A binding site made of short helices and loops, with greasy side chains lying among polar and charged ones, poses a problem of fit. A binder must cover the hydrophobic surface without crowding it, while leaving polar groups with water or a partner. Here the site belongs to a phage gp6-like head-tail connector protein from Paracoccus, and the binder is a nanobody. All structures are computed, and each mutation's effect is read from a model's assessment of the interface, not from measurement.

Target sequence: MKVLTDIVGLPISASELIDHIPFDPEAAPKLQALIEAAVSVVETATNRPMMRREVEIELPACGWSLFWLPCAPVIALRDAEGAELISGFNEPRIRRGTYAGETIIAEVGYEHRDRIPRQMRQAVILLVKEWLETEISVGERYDAPVLSFGFHRLIKQVKYTRPQVLC

Starting nanobody: QVQLVETGGGLVQAGGSLRLSCATSGFTHDSIYMGWYRQAPGKERELVASILLNGGTKYADSVKGRFTISRDNAKNTISLEMNSLKPDDTAVYYCNILLLDDYITENWGQGTQVTVSS

This is the structural model for those sequences.
């Protein structure tokens, strides 16, 4: 799955950030990078892109009639005449129909920040808070992010598990 | 087009008072926090006072009880009321804003000189 567009914005508001993270002004220069890193961890753990983007997805070379998408949610397909998107938060899939392409372009993620599950936004805040408290610097290769019990509990509630696909 | 303009600096006798003001434009509803920093000659810039979006305030130990930060969202200003000034308060004072728009950005004013004579 290849990202085709820039990802603009952050999944949390200024008020959410302020209400949950005790600010040290000395930590301010690294907040952007920490939030971006936390977003990447949550997206990987959930298979859910947060901020909307377009992606190119490789389709199976074998004969198929239904194809479950590698992430959720899926907003729309692009230039996919003959194919039908069966949308859903947990089981997004494509009915092939007459579509003959080897790849497909989809818009993925949430249409608006407010539509992102609260558990995912809270998981981002939790990671940033934990990393600030342990003084983890972006780019330190000896200090890997630590996934807490609280983080795993939040992620379990919203994780997209792709149905197993047999070609 | 973020703009920050400090006013209210000047020369004052020890024990006196000053009020610094920072006029802000281009971002008033998305700030994470606003603050005042100061830098004396040969020293590092240090936090003096900050005020968060939710109204929470923080002060350097050296100014607690003497300085008060406030903001006026209707006028898009932040202020630093400085009382019981000491020669050690002599510095250039900078207004600072941390914004969250599409990205987190830090913005600084040009600074205003405060000089406290003995």
């Amino acid at each position: 799955m290849k990202v085709l567009t820039d990802i603009v914005g952050l999944p949390i508001s200024a008020s959410e950030l302020i209400d949950h993270i005790p600010f040290d002004p000395e930590a301010a220069p690294k907040l952007q990078a920490l939030i971006e890193a936390a977003v990447s961890v949550v997206e990987t753990a959930t298979n859910r892109p947060m901020m909307r983007r377009e992606v190119e997805i490789e389709l199976p070379a074998c004969g198929w009639s239904l194809f479950w998408l590698p992430c959720a949610p899926v907003i729309a397909l692009r230039d996919a005449e003959g194919a039908e998107l069966i949308s859903g938060f947990n089981e997004p899939r494509i009915r092939r129909g007459t579509y003959a392409g080897e790849t497909i372009i989809a818009e993925v993620g949430y249409e608006h920040r407010d539509r992102i599950p609260r558990q995912m936004r809270q998981a981002v805040i939790l990671l940033v808070k934990e990393w600030l408290e342990t003084e983890i610097s972006v780019g330190e290769r000896y200090d890997a992010p630590v996934l807490s019990f609280g983080f795993h509990r939040l992620i379990k509630q919203v994780k997209y598990t792709r149905p197993q696909v047999l070609c | 087009q973020v703009q920050l303009v400090e006013t209210g600096g000047g020369l004052v006798q020890a024990g006196g008072s000053l009020r610094l003001s920072c006029a802000t434009s281009g971002f008033t509803h998305d700030s994470i926090y606003m603050g005042w920093y100061r830098q004396a000659p040969g020293k590092e810039r240090e936090l003096v006072a900050s005020i968060l979006l939710n109204g929470g305030t923080k002060y350097a130990d050296s100014v607690k009880g003497r300085f008060t930060i406030s903001r006026d969202n209707a006028k898009n200003t932040i202020s630093l009321e400085m009382n019981s000034l000491k020669p050690d308060d002599t510095a250039v004072y900078y207004c600072n804003i941390l914004l969250l728009d599409d990205y987190i950005t830090e913005n600084w004013g040009q600074g205003t000189q405060v000089t406290v004579s003995s």

Numbering runs sequentially along each chain, without an antibody scheme. Each round alters the best design so far, called the working design, and all mutations are in the nanobody.

Round 1 changes L to H at position 100, in CDR3, and the result is a large predicted loss. The leucine rests against the target's L10, S13 and A14, whereas the histidine variant cannot be placed on the target with confidence. A polar, flat ring is probably a poor substitute on this largely nonpolar patch.

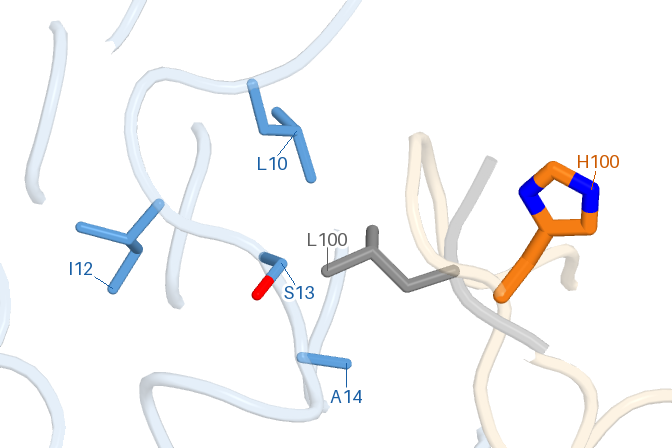
L to H at position 100 near target L10, S13 and A14, with the old side chain gray, the new one orange and target residues blue. Throughout, dashed lines are the polar contacts of just the one model drawn; some don't hold up in repeat predictions, and the text doesn't count them.

Round 2 combines L to K at position 53, in CDR2, with L to P at position 100. This is expected to be a much weaker binder, and it has no reliable pose. Both leucines contact the target's A14, with L53 also covering S15. Lysine brings a charge and proline constrains the backbone, so either could be responsible.

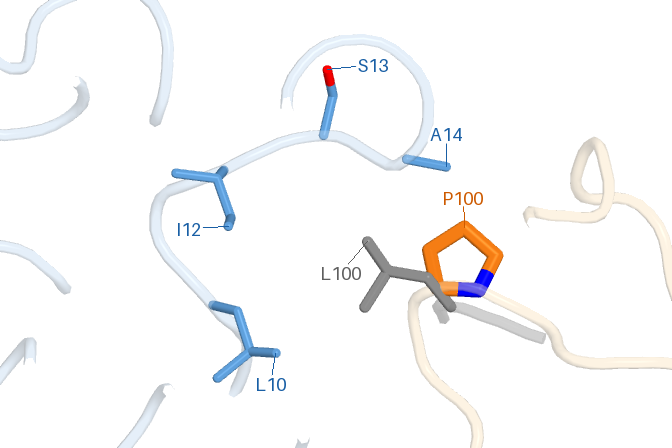
L to P at position 100, overlaid on the earlier pose, near target L10, S13 and A14.

Round 3 makes L to A at position 53, which is predicted to weaken binding. The leucine's contacts with target A14 and S15 give way to a faint touch on I18. Alanine is still nonpolar, so the likely shortcoming is reach.

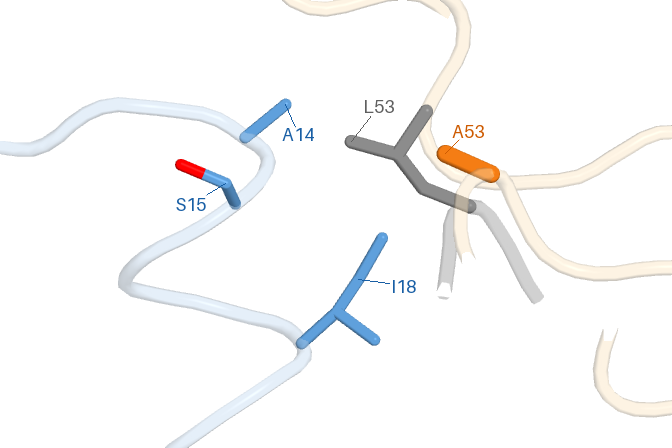
L to A at position 53 beside target A14, S15 and I18.

Round 4 puts Y to P at position 33, in CDR1, and is expected to hurt greatly. The tyrosine lies against target F23 and P25, ring surfaces well suited to an aromatic partner. With proline, the complex is too uncertain to read. Losing the aromatic ring and restricting the backbone may both matter.

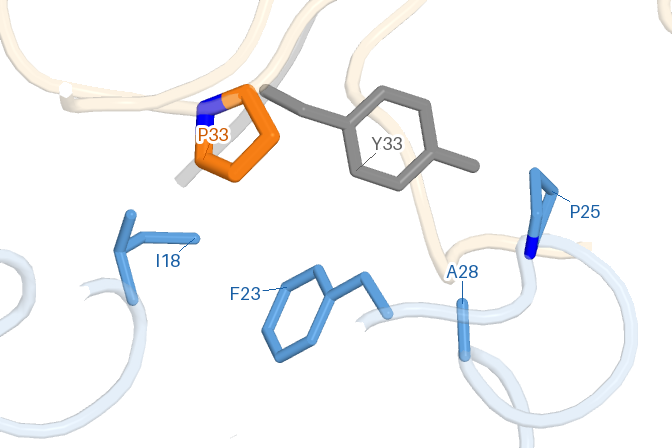
Y to P at position 33, overlaid on the earlier pose, near target F23 and P25.

Round 5 pairs Y to S at position 103 with I to F at position 104, both in CDR3, for a large predicted loss. Nanobody Y103 leans on target Q32, while I104 contacts L10, L31 and Q32 and hydrogen-bonds to Q32 through its backbone. No dependable pose emerges. Serine removes surface and phenylalanine may crowd its neighbors, but the effects cannot be separated.

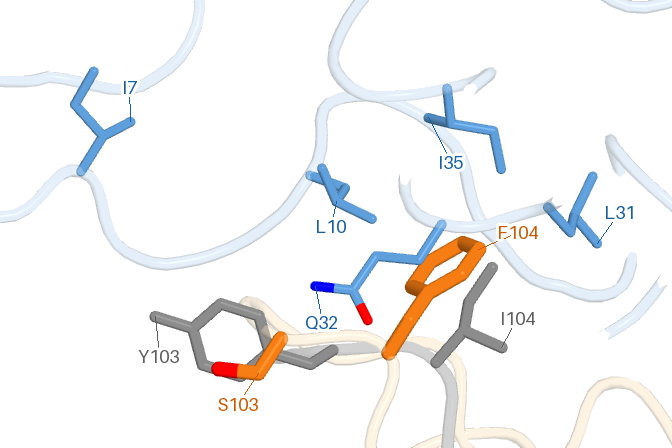
Y to S at position 103 and I to F at position 104 near target L10, L31 and Q32.

Round 6 tries I to V at position 104 alone and is predicted to strengthen binding greatly. Valine, one carbon smaller, gives up target L10 but keeps L31, Q32 and the backbone hydrogen bond. Elsewhere, nanobody I32 gains contact with target A14, and nanobody K58 forms a salt bridge with target D24. The smaller side chain may let the whole binder settle more favorably. This becomes the working design.

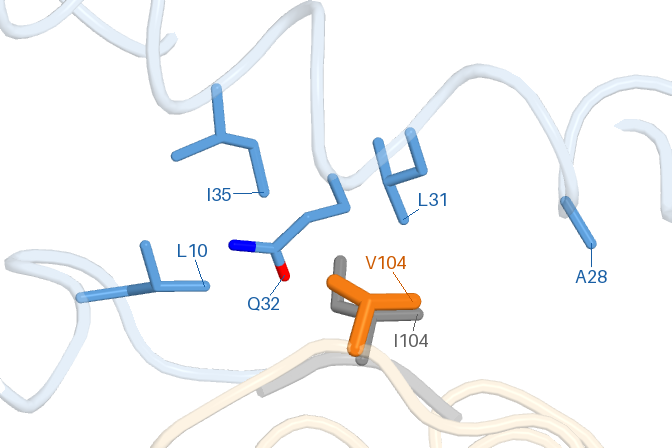
I to V at position 104 among target L10, L31 and Q32.

Round 7 combines S to L at position 50, in CDR2, with V to I at position 104, and is expected to hurt. Leucine presses on target P25, which serine only grazes, and isoleucine recovers L10. However, the K58 salt bridge disappears, as does nanobody D102's contact with target G9. Reversing round 6 plausibly contributes, and local contacts can evidently come at a cost elsewhere.

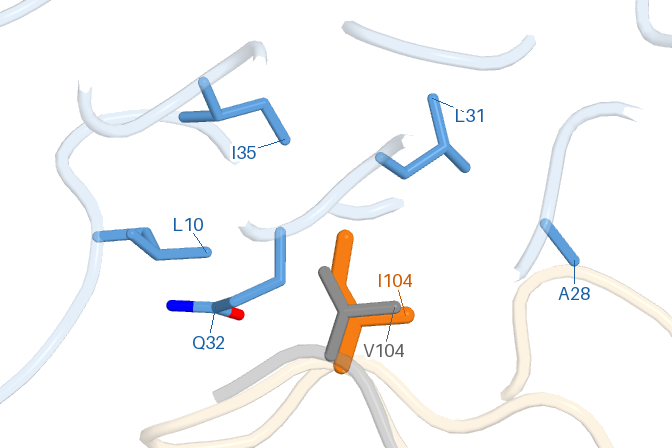
V to I at position 104 among target L10, L31 and Q32.

Round 8 brings Y to W at position 33 and L to F at position 53, giving what is expected to be a far weaker binder. The original residues cover target F23 and P25, and A14, S15 and I18, respectively. The variant has no trustworthy placement. Both replacements are larger, so crowding is possible at either site.

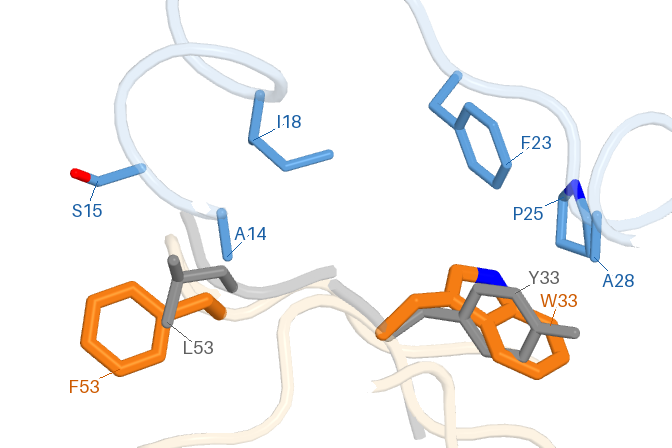
Y to W at position 33 and L to F at position 53, overlaid on the earlier pose, near target A14, I18, F23 and P25.

Round 9 makes L to N at position 98 and Y to R at position 103, both in CDR3. The predicted loss is large, and the pose is unresolved. Nanobody L98 normally meets target F23 and A28, where asparagine's amide would probably lack a partner. Arginine simultaneously replaces the ring beside target Q32, so blame cannot be assigned from this pair.

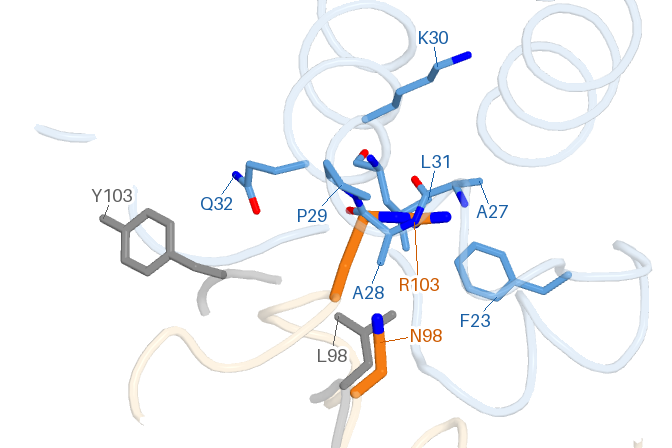
L to N at position 98 and Y to R at position 103, overlaid on the earlier pose, near target F23, A28 and Q32.

Round 10 joins D to R at position 101, in CDR3, with Y to R at position 103, and yields a predicted gain. Arginine 103 keeps the contact with target Q32. Position 101 still only brushes target L10, now also R113, and nanobody I32 loses A14. These contacts do not explain the gain, though the more positive loop might suit the acidic target residue E36 nearby. Both mutations enter the working design. Tolerance of R103 here points toward asparagine as the trouble in round 9.

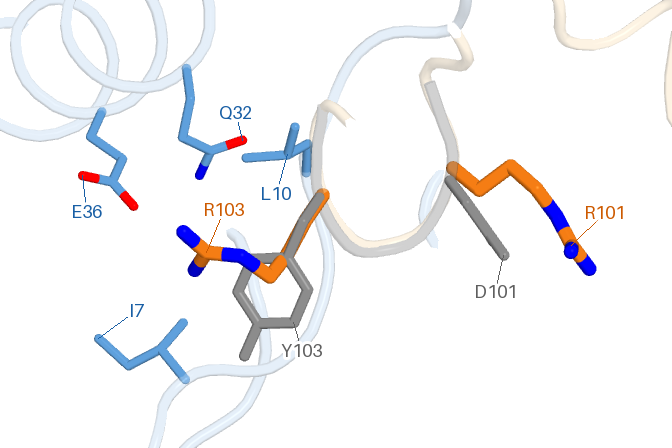
D to R at position 101 and Y to R at position 103 near target L10, Q32 and E36.

Round 11 introduces I to V at position 32, in CDR1, and S to V at position 50, which together are predicted to weaken binding sharply. Isoleucine sits against target I18 and F23, but valine only skims A14 and I18. The new V50 reaches F23, while the K58 salt bridge is lost. The trimming that suits position 104 may leave a gap here, although V50 could also be at fault.

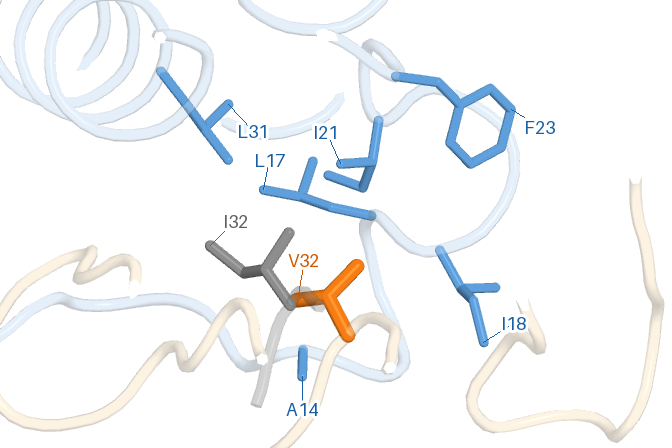
I to V at position 32 near target A14, I18 and F23.

Round 12 tests D to N at position 30, in CDR1, with L to I at position 52, in CDR2. The pair is expected to hurt badly. Position 30 remains marginal to target A14, while position 52 trades firm contact with I18 for a glancing one with F23. The binder shifts, losing the K58 salt bridge, D102's contact with target G9, and framework L47's contact with target P25. Isoleucine's branching nearer the backbone is a plausible but unisolated cause.

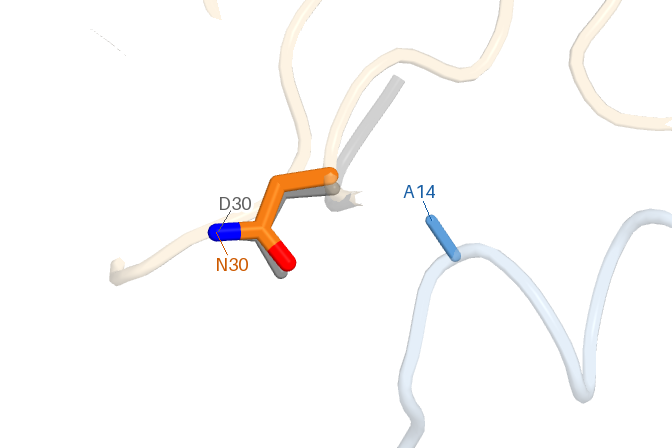
D to N at position 30 beside target A14.

Round 13 changes I to L at position 32 and L to R at position 100. A large predicted loss follows, with no credible pose. Position 32 changes shape against target I18 and F23, and position 100 brings a charge to L10, S13 and A14. The latter echoes round 1, though either mutation could contribute.

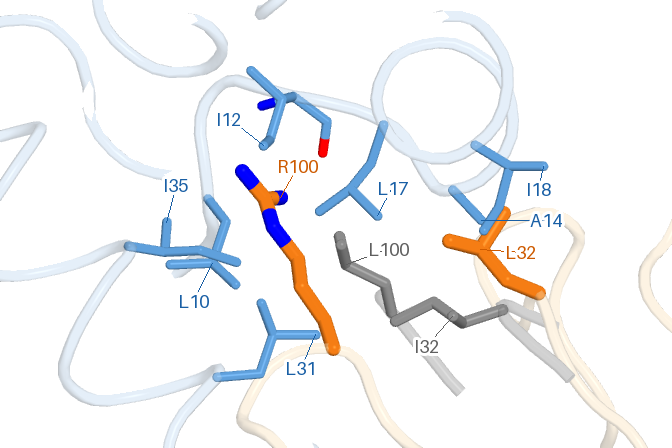
I to L at position 32 and L to R at position 100, overlaid on the earlier pose, near target L10, A14 and I18.

Round 14 makes D to G at position 30, and this is expected to be a weaker binder. Both residues make only slight contact with target A14, so the contacts offer no explanation. Glycine might make CDR1 too flexible.

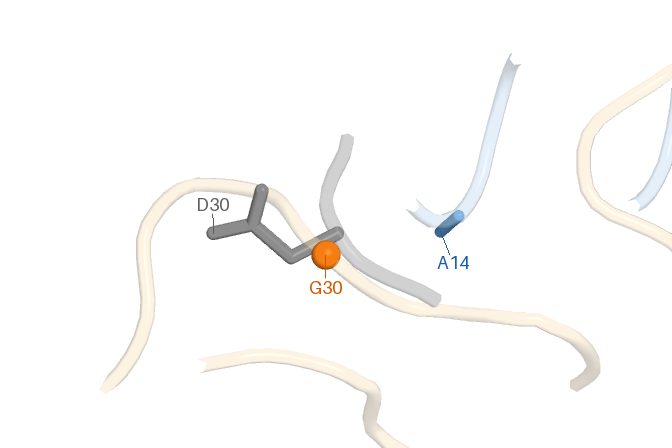
D to G at position 30 beside target A14.

Round 15 couples Y to W at position 33 with D to E at position 102, in CDR3, and is predicted to weaken binding severely. Tryptophan keeps target P25 but loses F23. Glutamate merely grazes V8, G9 and L10, where aspartate fits against V8 and G9. Nanobody I32 regains target A14, but L47's contact and the K58 salt bridge go. Neither larger side chain appears to fit better.

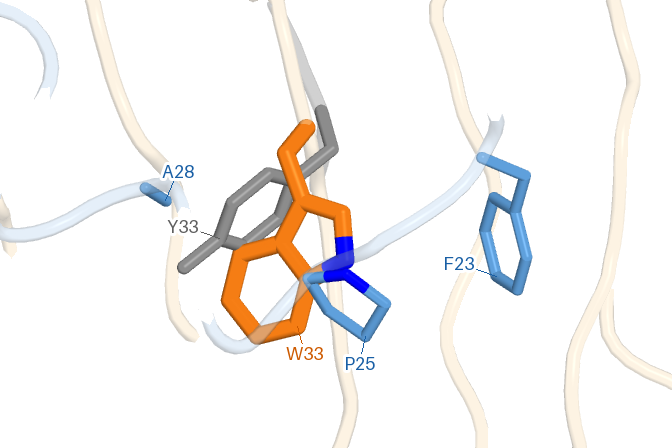
Y to W at position 33 near target F23, P25 and A28.

Round 16 makes L to T at position 100 and R to K at position 103, for a large predicted loss and an undetermined pose. Threonine offers less nonpolar surface to target L10, S13 and A14. Since lysine preserves the charge beside Q32, suspicion falls mainly on position 100.

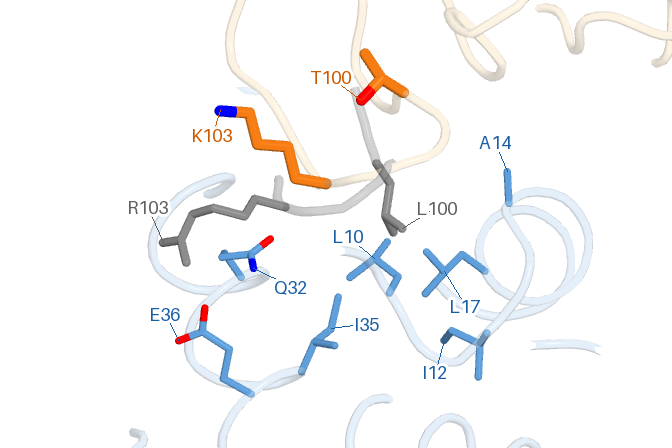
L to T at position 100 and R to K at position 103 near target L10, A14 and Q32.

Round 17 combines S to T at position 31, in CDR1, with R to D at position 103, and is expected to hurt. Position 31 stays peripheral to target A14. The short, negative aspartate only brushes L10 and Q32, where arginine lies along Q32. Nanobody L53 also loses target A14 and I18, although L52 gains F23. Length or charge at position 103 may matter, but neither is isolated.

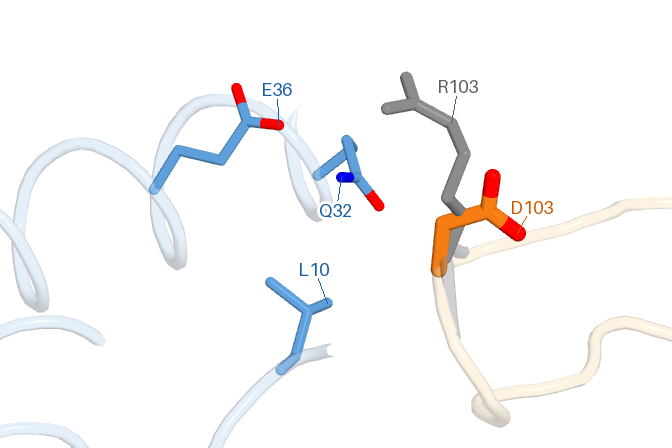
R to D at position 103 near target L10, Q32 and E36.

The best design overall comes from round 10, carrying I to V at position 104, D to R at position 101 and Y to R at position 103. It has a confidently modelled interface and is expected to bind much more strongly than the starting nanobody.

Final nanobody: QVQLVETGGGLVQAGGSLRLSCATSGFTHDSIYMGWYRQAPGKERELVASILLNGGTKYADSVKGRFTISRDNAKNTISLEMNSLKPDDTAVYYCNILLLRDRVTENWGQGTQVTVSS

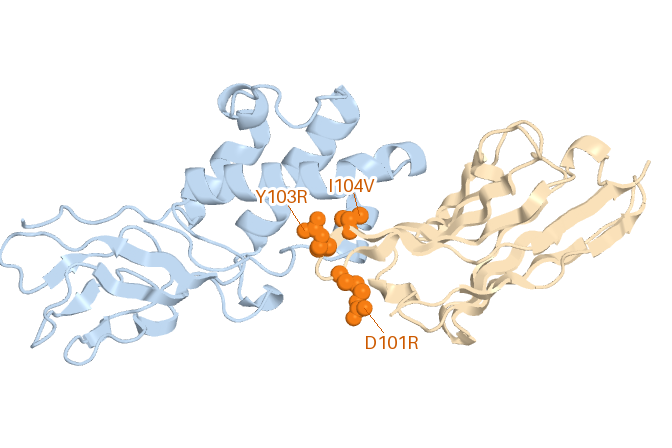
The final complex, with the target pale blue, the nanobody pale orange and side chains that differ from the start as orange spheres.

The predictions favor closely fitted hydrophobic side chains across this site. Nanobody L100 covers target L10, S13 and A14, and L53 supplies the reach to A14, S15 and I18. Around target I18, F23, P25 and A28, the favored set is I32, Y33, L52 and L98, supported by N54 and L47, though several are tested only in pairs. Position 104 prefers a compact valine against target L31 and Q32, with its backbone hydrogen bond intact.

Among polar residues, the predictions favor arginines at 101 and 103 as a pair, aspartates retained at 30 and 102, and a pose that lets nanobody K58 reach target D24. They argue against polar residues or proline at the hydrophobic anchors, and against adding bulk without checking what it displaces elsewhere.